# Designing a minibinder against RsfS

Our target is the bacterial ribosomal silencing factor RsfS.

Here is its sequence: MQSTELKDFVLDKIDDLKAKNVVVLDVKQQSSITETMIICTGTSKTHVRAIGEHVVVEAKKAGEQPLGVEGRDSSEWVLVDLGDVILHIMQEQTREYYQLEKLWSEHNA

And here is the starting binder: SFKDFLWLVRILRMFVDSAISRHAAKHLIEIYEKILKRVEEEEEEGDLDEEDEEIVERVYEIAEEAIEKLRNILN

Structure prediction before any mutation:
């Protein structure tokens, strides 16, 4: 699956479970190891876990075996690493402390 | 705020203290480095009180320790 198709695939899957506050960052010029970061919010630990599991299951079905899935135990912040796309799923209260995406946009401004 | 950066470097330790892949370790190093750059930029804007200075020192300590641990995973 091409990088752009993988991005759209992940966006569709997190939308299936109604992930909130979705942000897409093109980091090709800033990162040596990935092309796209997707950051989204779940309303509870159960919701965060469900979003992550859905993405992992559907990615495997599509032939996109994740390189890793981190943070499942706590489910406050789950990271799904698909290589060219890295998905961050954050519980609402975690996301409210600091909007992670500001690190990339504020740096360029 | 500097407190937000302190919270962020602390919560990211949950990834660092777990069994993490090499690719994710590189990603986390990039995140920690961006946090430190943002902290440095906000320090240059100037109005730090004693509480903020203490918080900034803690941010550097935690982030540098985390980066070192992540680099050890890569080596």
């Amino acid at each position: 699956m091409q990088s752009t198709e993988l991005k759209d695939f992940v966006l569709d899957k997190i939308d299936d479970l109604k992930a909130k506050n979705v942000v897409v960052l093109d980091v090709k010029q800033q990162s040596s190891i990935t092309e796209t970061m997707i950051i989204c919010t779940g309303t509870s630990k159960t919701h965060v876990r469900a979003i992550g599991e859905h993405v992992v299951v559907e990615a495997k079905k599509a032939g996109e075996q994740p390189l890793g899935v981190e943070g499942r135990d706590s489910s406050e912040w789950v990271l799904v690493d698909l290589g060219d796309v890295i998905l961050h799923i954050m519980q609402e209260q975690t996301r409210e402390y600091y909007q992670l995406e500001k690190l990339w946009s504020e740096h360029n401004a | 705020s500097f407190k937000d950066f302190l919270w962020l470097v602390r919560i990211l330790r949950m990834f660092v203290d777990s069994a993490i892949s090499r690719h994710a370790a590189k990603h986390l190093i990039e995140i920690y480095e961006k946090i430190l750059k943002r902290v440095e930029e906000e320090e240059e804007e100037g109005d730090l009180d004693e509480e903020d200075e203490e918080i900034v020192e803690r941010v550097y300590e935690i982030a540098e320790e985390a980066i070192e641990k992540l680099r050890n995973i890569l080596n």

Every structure and outcome we discuss is a computational prediction, and none has been tested by experiment.

## Ile31→Val

We begin with Ile31→Val, in the binder's second helix, and the predicted effect on binding is neutral. Isoleucine rests against the target's Trp104, and valine, one carbon smaller, still reaches it, so that carbon seems dispensable. The template, meaning the best design so far, remains the starting sequence.

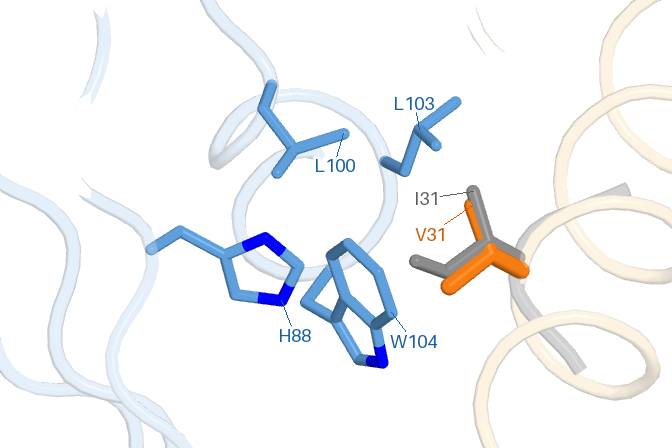
Ile31→Val, with the old side chain in gray, the new one in orange, and target residues including Leu103 and Trp104 in blue. Here and below, any dashes link polar atoms that lie close in one sampled model; the text goes by what most predictions agree on, which may be fewer bonds.

## His27→Asn

His27→Asn, a turn earlier on the same helix, is a large loss for predicted binding. The histidine lies against the target's Ile33, Met37 and Ile86 and hydrogen-bonds to its His88. The mutant cannot be placed reliably on the target, so we have no new contacts to inspect. Plausibly, a small amide cannot replace a ring that both covers a nonpolar patch and reaches a polar partner. We keep histidine.

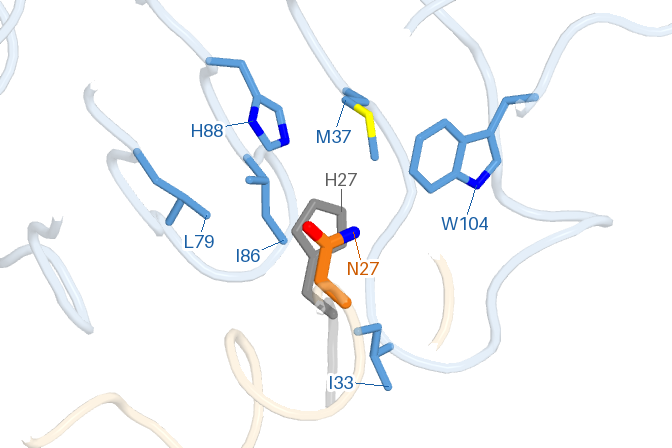
His27→Asn among target residues including Ile33, Met37, Ile86 and His88.

## Trp7→Glu

In terms of modelled binding, Trp7→Glu, in the first helix, is neither a gain nor a loss. Tryptophan touches the target's Thr94 and Tyr97, while glutamate touches Tyr97 and Tyr98. Elsewhere, binder Leu8 picks up target Leu103, and binder His23 lets go of target Ile86. The big ring appears replaceable, but the template stays as it is.

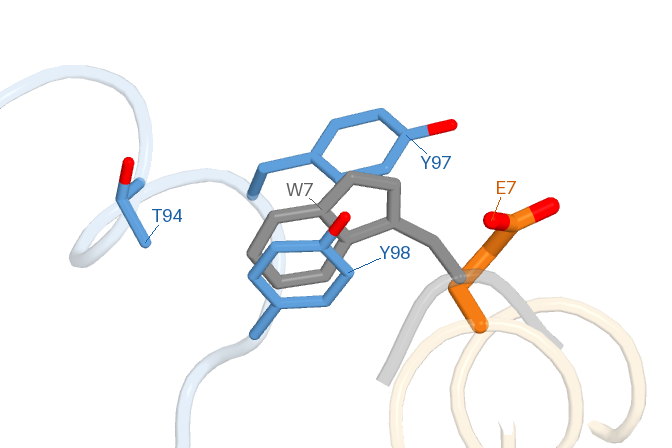
Trp7→Glu beside the target's Thr94, Tyr97 and Tyr98.

## Lys34→Phe

Next is Lys34→Phe, in the second helix, computed to be probably indistinguishable from the template. Lysine leans on the target's Leu103 and Trp104; phenylalanine keeps Trp104 and trades Leu103 for Gln30. The salt bridge from binder Arg38 to target Glu106 also disappears. The ring seems to bring no net benefit, so lysine stays.

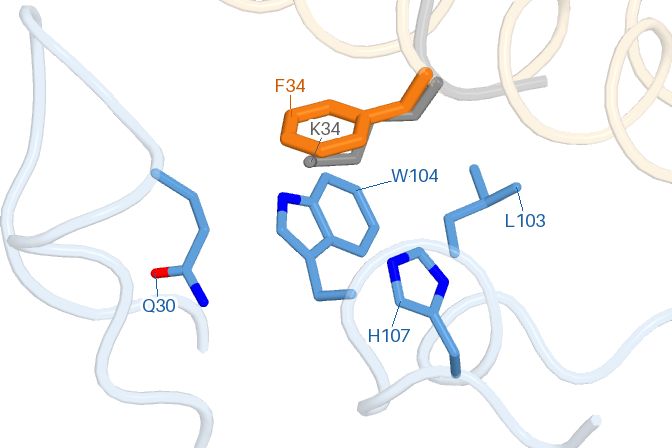
Lys34→Phe with the target's Gln30, Leu103, Trp104 and His107.

## Lys26→Phe

We evaluate the same swap two turns earlier, Lys26→Phe, and the prediction is neutral. Either side chain sits against the target's Ile33, and binder Arg38 again loses its salt bridge. Lysine's hydrocarbon stem may already supply what that isoleucine needs. We leave this substitution behind.

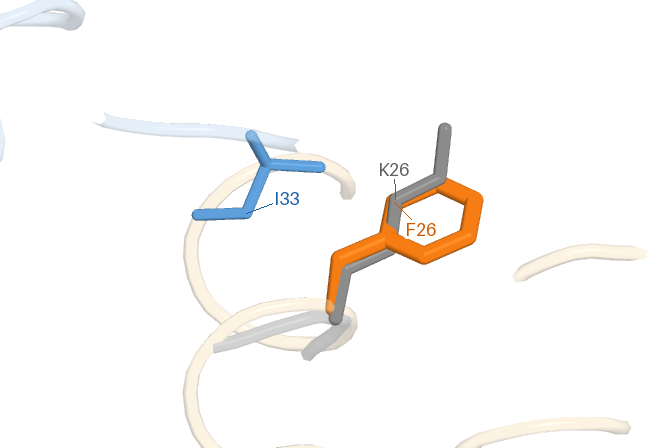
Lys26→Phe next to the target's Ile33.

## Arg38→His

Arg38→His, farther along the second helix, is predicted to be binding-neutral. Arginine contacts the target's Leu103 and pairs with its Glu106. Histidine gives up Glu106 but stays against Leu103 and hydrogen-bonds to its backbone. Either that bond compensates or the salt bridge is worth little. Arginine remains in the template.

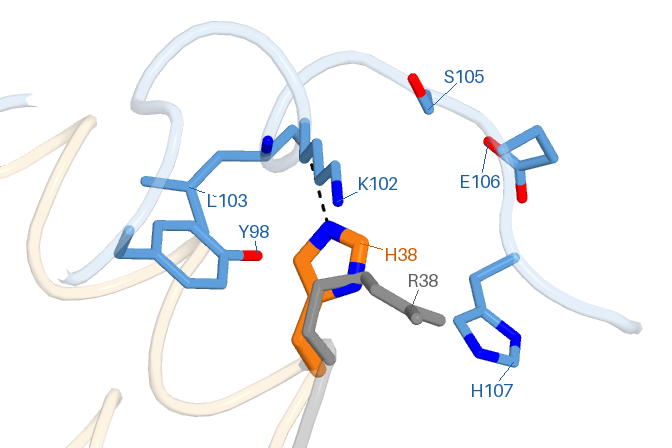
Arg38→His near target residues including Leu103 and Glu106.

## Glu30→Lys

For predicted binding, Glu30→Lys is a step backward from the template. From the middle of the second helix, glutamate hydrogen-bonds to Ser31 and Ser32 in a target loop, including the backbone of Ser32. Lysine merely grazes the target's Ile33. Binder His27 also loses touch with Ile33, although binder Ser21 gains a hydrogen bond to target Asp81.

A carboxylate accepts hydrogen bonds from hydroxyls and backbone amides, whereas lysine's charged amine can only donate them. That likely explains the loss, and we retain glutamate.

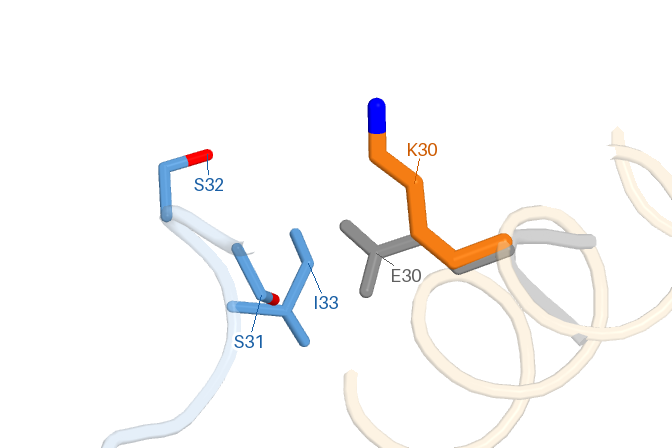
Glu30→Lys facing the target's Ser31, Ser32 and Ile33.

## Trp7→Asp

Now consider Trp7→Asp, which is predicted to be probably tighter than the template. This first-helix aspartate gives up tryptophan's contact with the target's Thr94, but stays against Tyr97 and adds a hydrogen bond to it. Meanwhile, binder Arg38 exchanges its salt bridge for a hydrogen bond to the backbone of target Ser105.

Remember that glutamate here is neutral, so negative charge alone is an unlikely explanation. The shorter side chain may hold its carboxylate at a better distance from the tyrosine. This mutant becomes the template.

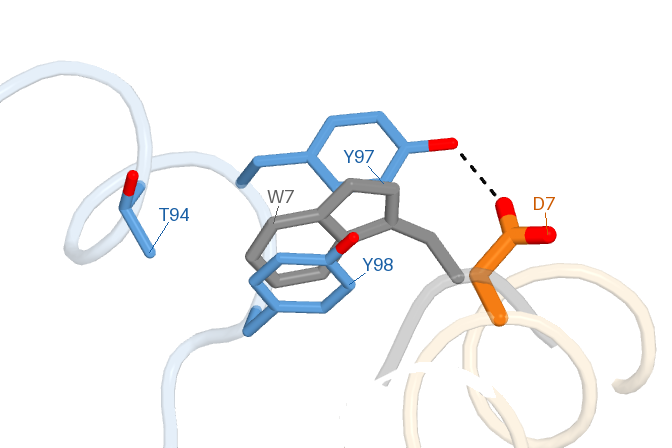
Trp7→Asp beside the target's Thr94, Tyr97 and Tyr98.

## Phe15→Met

We evaluate Phe15→Met, late in the first helix, and the computed verdict is unfavorable. Phenylalanine lies across the target's strand residues Glu70, Trp77 and Leu79. Methionine reaches the same partners, but binder Asp7 loses its hold on target Tyr97, and binder Ile11 loses target Tyr98. A flexible chain may seat the helix less well than a flat ring does. Phenylalanine stays.

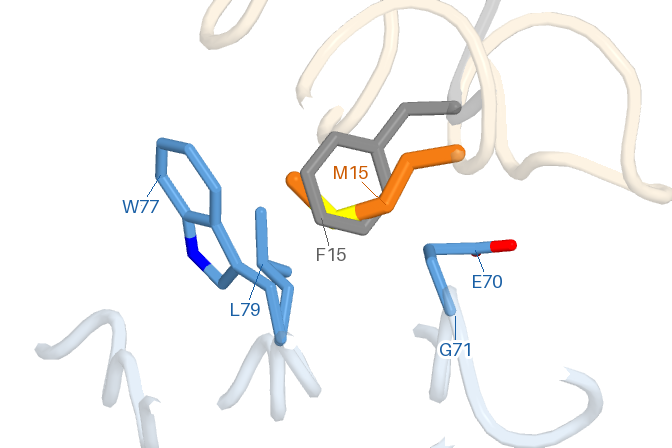
Phe15→Met with the target's Glu70, Gly71, Trp77 and Leu79.

## Phe15→Trp

Phe15→Trp is a loss for predicted binding. The larger ring keeps the target's Trp77 and Leu79 but leaves Glu70, and binder Arg38 loses a hydrogen bond to the backbone of target Leu103. Taken with methionine, this suggests that being hydrophobic, or even aromatic, is not enough: the site seems to prefer phenylalanine's size and shape. The template is unchanged.

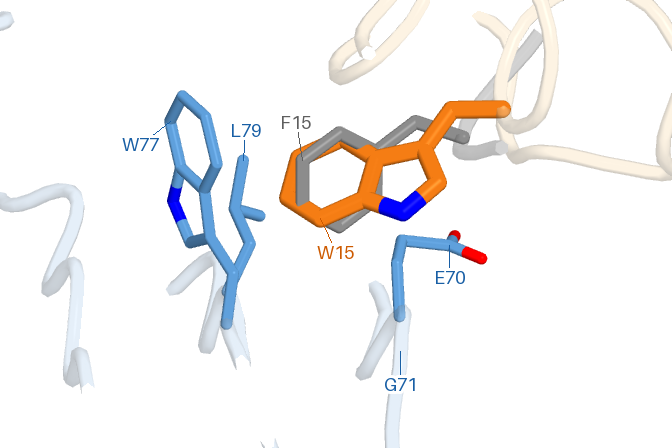
Phe15→Trp with the target's Glu70, Gly71, Trp77 and Leu79.

## Arg38→Lys

In modelled binding, Arg38→Lys neither gains nor loses ground. In the current template, this second-helix arginine touches the target's Leu103 and hydrogen-bonds to the backbone of Leu103 and Ser105. Lysine keeps the packing and the Ser105 bond, and binder Leu8 gains contact with target Leu103. As with histidine, the position looks tolerant, and we continue with arginine.

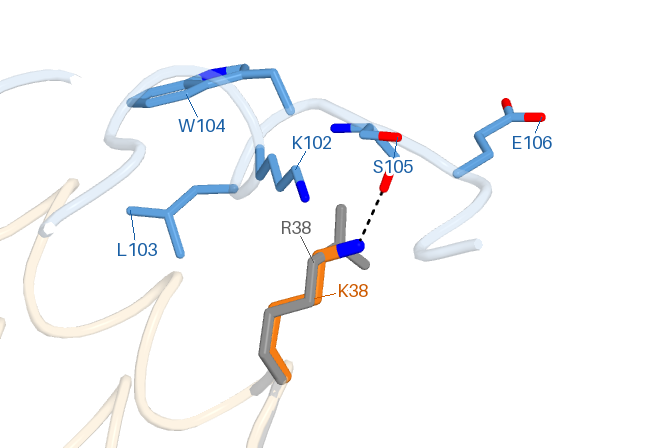
Arg38→Lys alongside the target's segment from Lys102 to Glu106.

## Asp4→Arg

That brings us to Asp4→Arg, where the prediction is probably tighter binding than the template's. Near the start of the first helix, aspartate has no lasting contact with the target. Arginine reaches the target's Tyr97 and Gln99, and binder Ser21 gains a hydrogen bond to target Asp81. The long side chain appears to extend the interface, although this mutant cannot separate reach from charge. We carry Arg4 forward with Asp7.

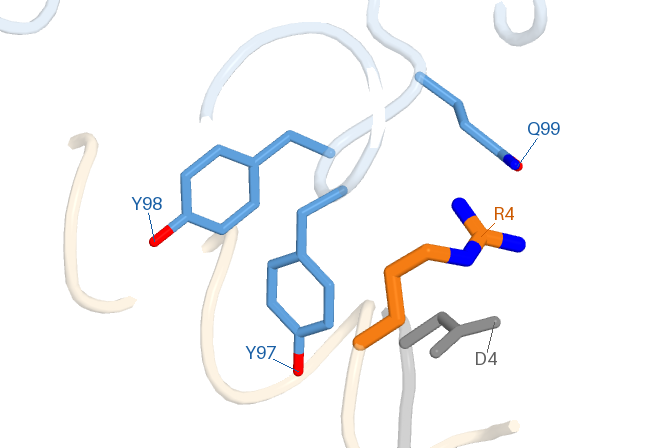
Asp4→Arg near the target's Tyr97, Tyr98 and Gln99.

## Ala24→Thr

We evaluate Ala24→Thr, early in the second helix, and the predicted effect is favorable. Alanine hydrogen-bonds to the target's Asp81 through its own backbone. Threonine preserves that bond, adds another from its side chain to Asp81, and nestles against target Leu79. Its hydroxyl and methyl groups seem well matched to a spot where an acid adjoins a hydrophobic residue.

The neighbors adjust as well. Binder Ser21 switches from target Asp81 to the backbone of target Leu67, while binder His23 and His27 lose contact with the target's Ile86 and Ile33, respectively. Thr24 joins the template.

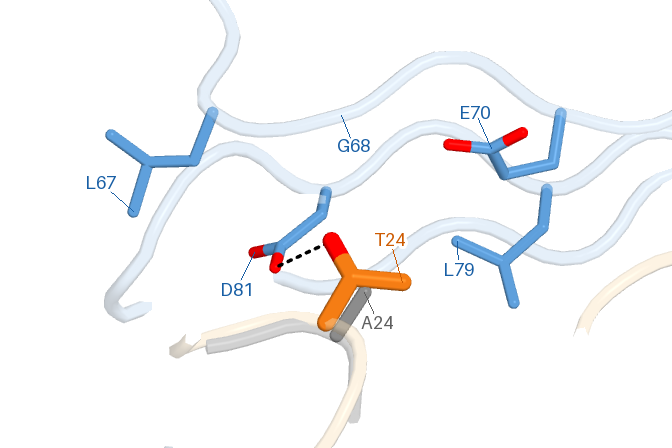
Ala24→Thr among target residues including Leu67, Leu79 and Asp81.

## Lys3→Arg

Lys3→Arg, at the start of the first helix, is expected to be binding-neutral. Both side chains only brush the target's Tyr97, which is probably too little contact to matter. Binder Arg38 gains a hydrogen bond to the backbone of target Ser105, without evident benefit. We keep lysine.

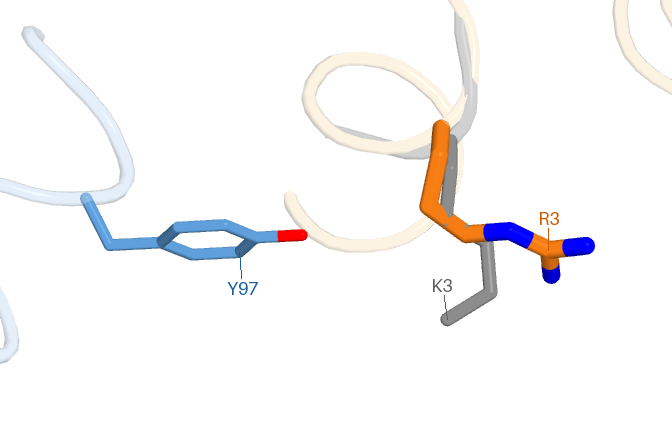
Lys3→Arg near the target's Tyr97.

## Arg4→Glu

In terms of computed binding, Arg4→Glu is a setback. In the current template, arginine lies against the target's Tyr97 and Gln99 and hydrogen-bonds to Gln99 and the backbone of Tyr98. Glutamate retains only the Tyr97 contact. Both acids have now fared worse than arginine at this first-helix position, suggesting that it calls for a long hydrogen-bond donor, perhaps also a positive charge. Arginine stays.

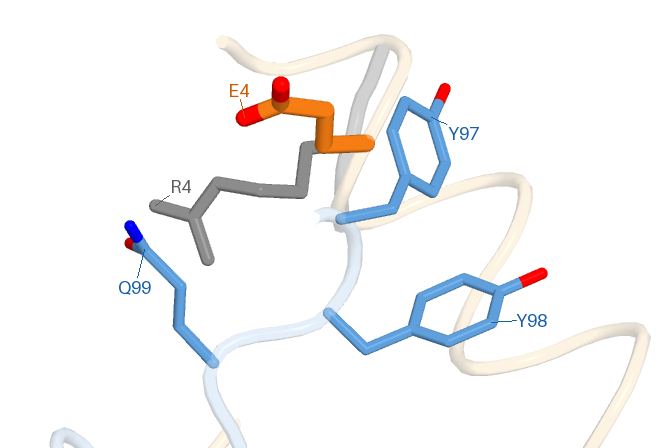
Arg4→Glu near the target's Tyr97, Tyr98 and Gln99.

## Ile11→Phe

Now take Ile11→Phe, whose modelled binding is probably no different from the template's. From the middle of the first helix, isoleucine meets the target's Trp77 and Tyr98. Phenylalanine keeps both and also reaches target Glu76. Isoleucine apparently covers the aromatic partners well enough already, so we retain it.

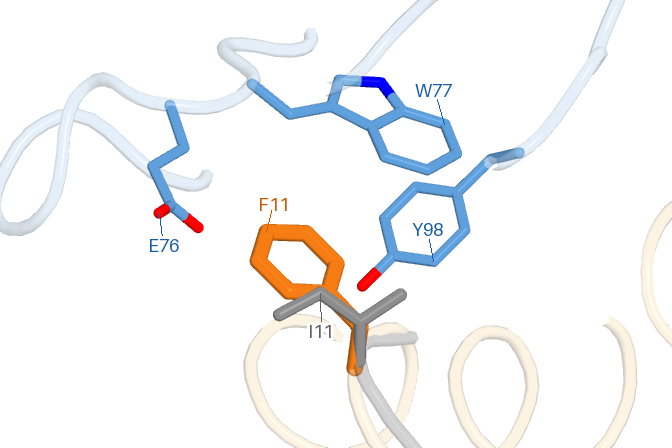
Ile11→Phe with the target's Glu76, Trp77 and Tyr98.

## Arg10→Glu

We evaluate Arg10→Glu, also in the first helix, and the prediction comes out neutral. Neither side chain engages the target consistently, which probably explains why reversing the charge matters so little. The bond from binder Arg38 to the backbone of target Ser105 appears again, and the template stays unchanged.

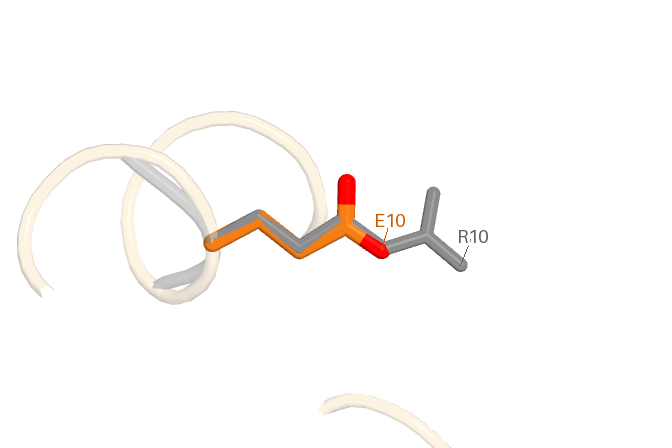
Arg10→Glu on the binder, with no target residue close enough to be shown.

## Asp4→Arg/Trp7→Asp/Ala24→Thr

The best design overall combines Asp4→Arg/Trp7→Asp/Ala24→Thr. It is predicted to bind far better than the starting design, and its interface is modelled with confidence.

Here is its sequence: SFKRFLDLVRILRMFVDSAISRHTAKHLIEIYEKILKRVEEEEEEGDLDEEDEEIVERVYEIAEEAIEKLRNILN

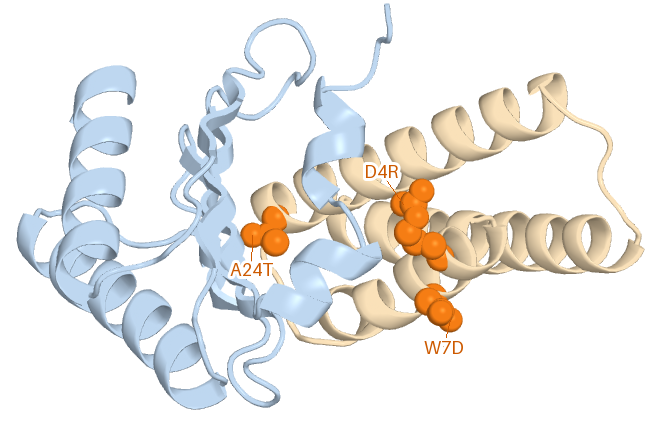
The whole final complex, with the target in pale blue, the binder in pale orange, and the side chains of Asp4→Arg/Trp7→Asp/Ala24→Thr as orange spheres.

## What RsfS wants from a binder

Along the binder's first helix, the predictions favor a hydrophobic face with polar residues at its edge. Binder Leu8, Ile11, Leu12 and Phe15 gather around the target's Trp77, and position 15 prefers phenylalanine to either alternative tried. At the edge, they favor a long donor, arginine, at position 4 and a short acceptor, aspartate, at position 7, engaging the target from Tyr97 to Gln99.

Along the second helix, they favor well-matched hydrogen bonds: threonine at 24 for the target's Asp81 and neighboring Leu79, histidine at 27 for its His88 and the nearby nonpolar patch, and glutamate at 30 for its Ser31 and Ser32. Binder His23 and Ile35 also sit in the interface, but like Leu8 and Leu12 they are never substituted, so their importance is untested.

Binder positions 3, 10, 11, 26, 31, 34 and 38 tolerate the substitutions tried, with no predicted reward for extra aromatic bulk at 11, 26 or 34. The changes to avoid, on these predictions, are an acid at 4, methionine or tryptophan at 15, lysine at 30 and, above all, asparagine in place of His27.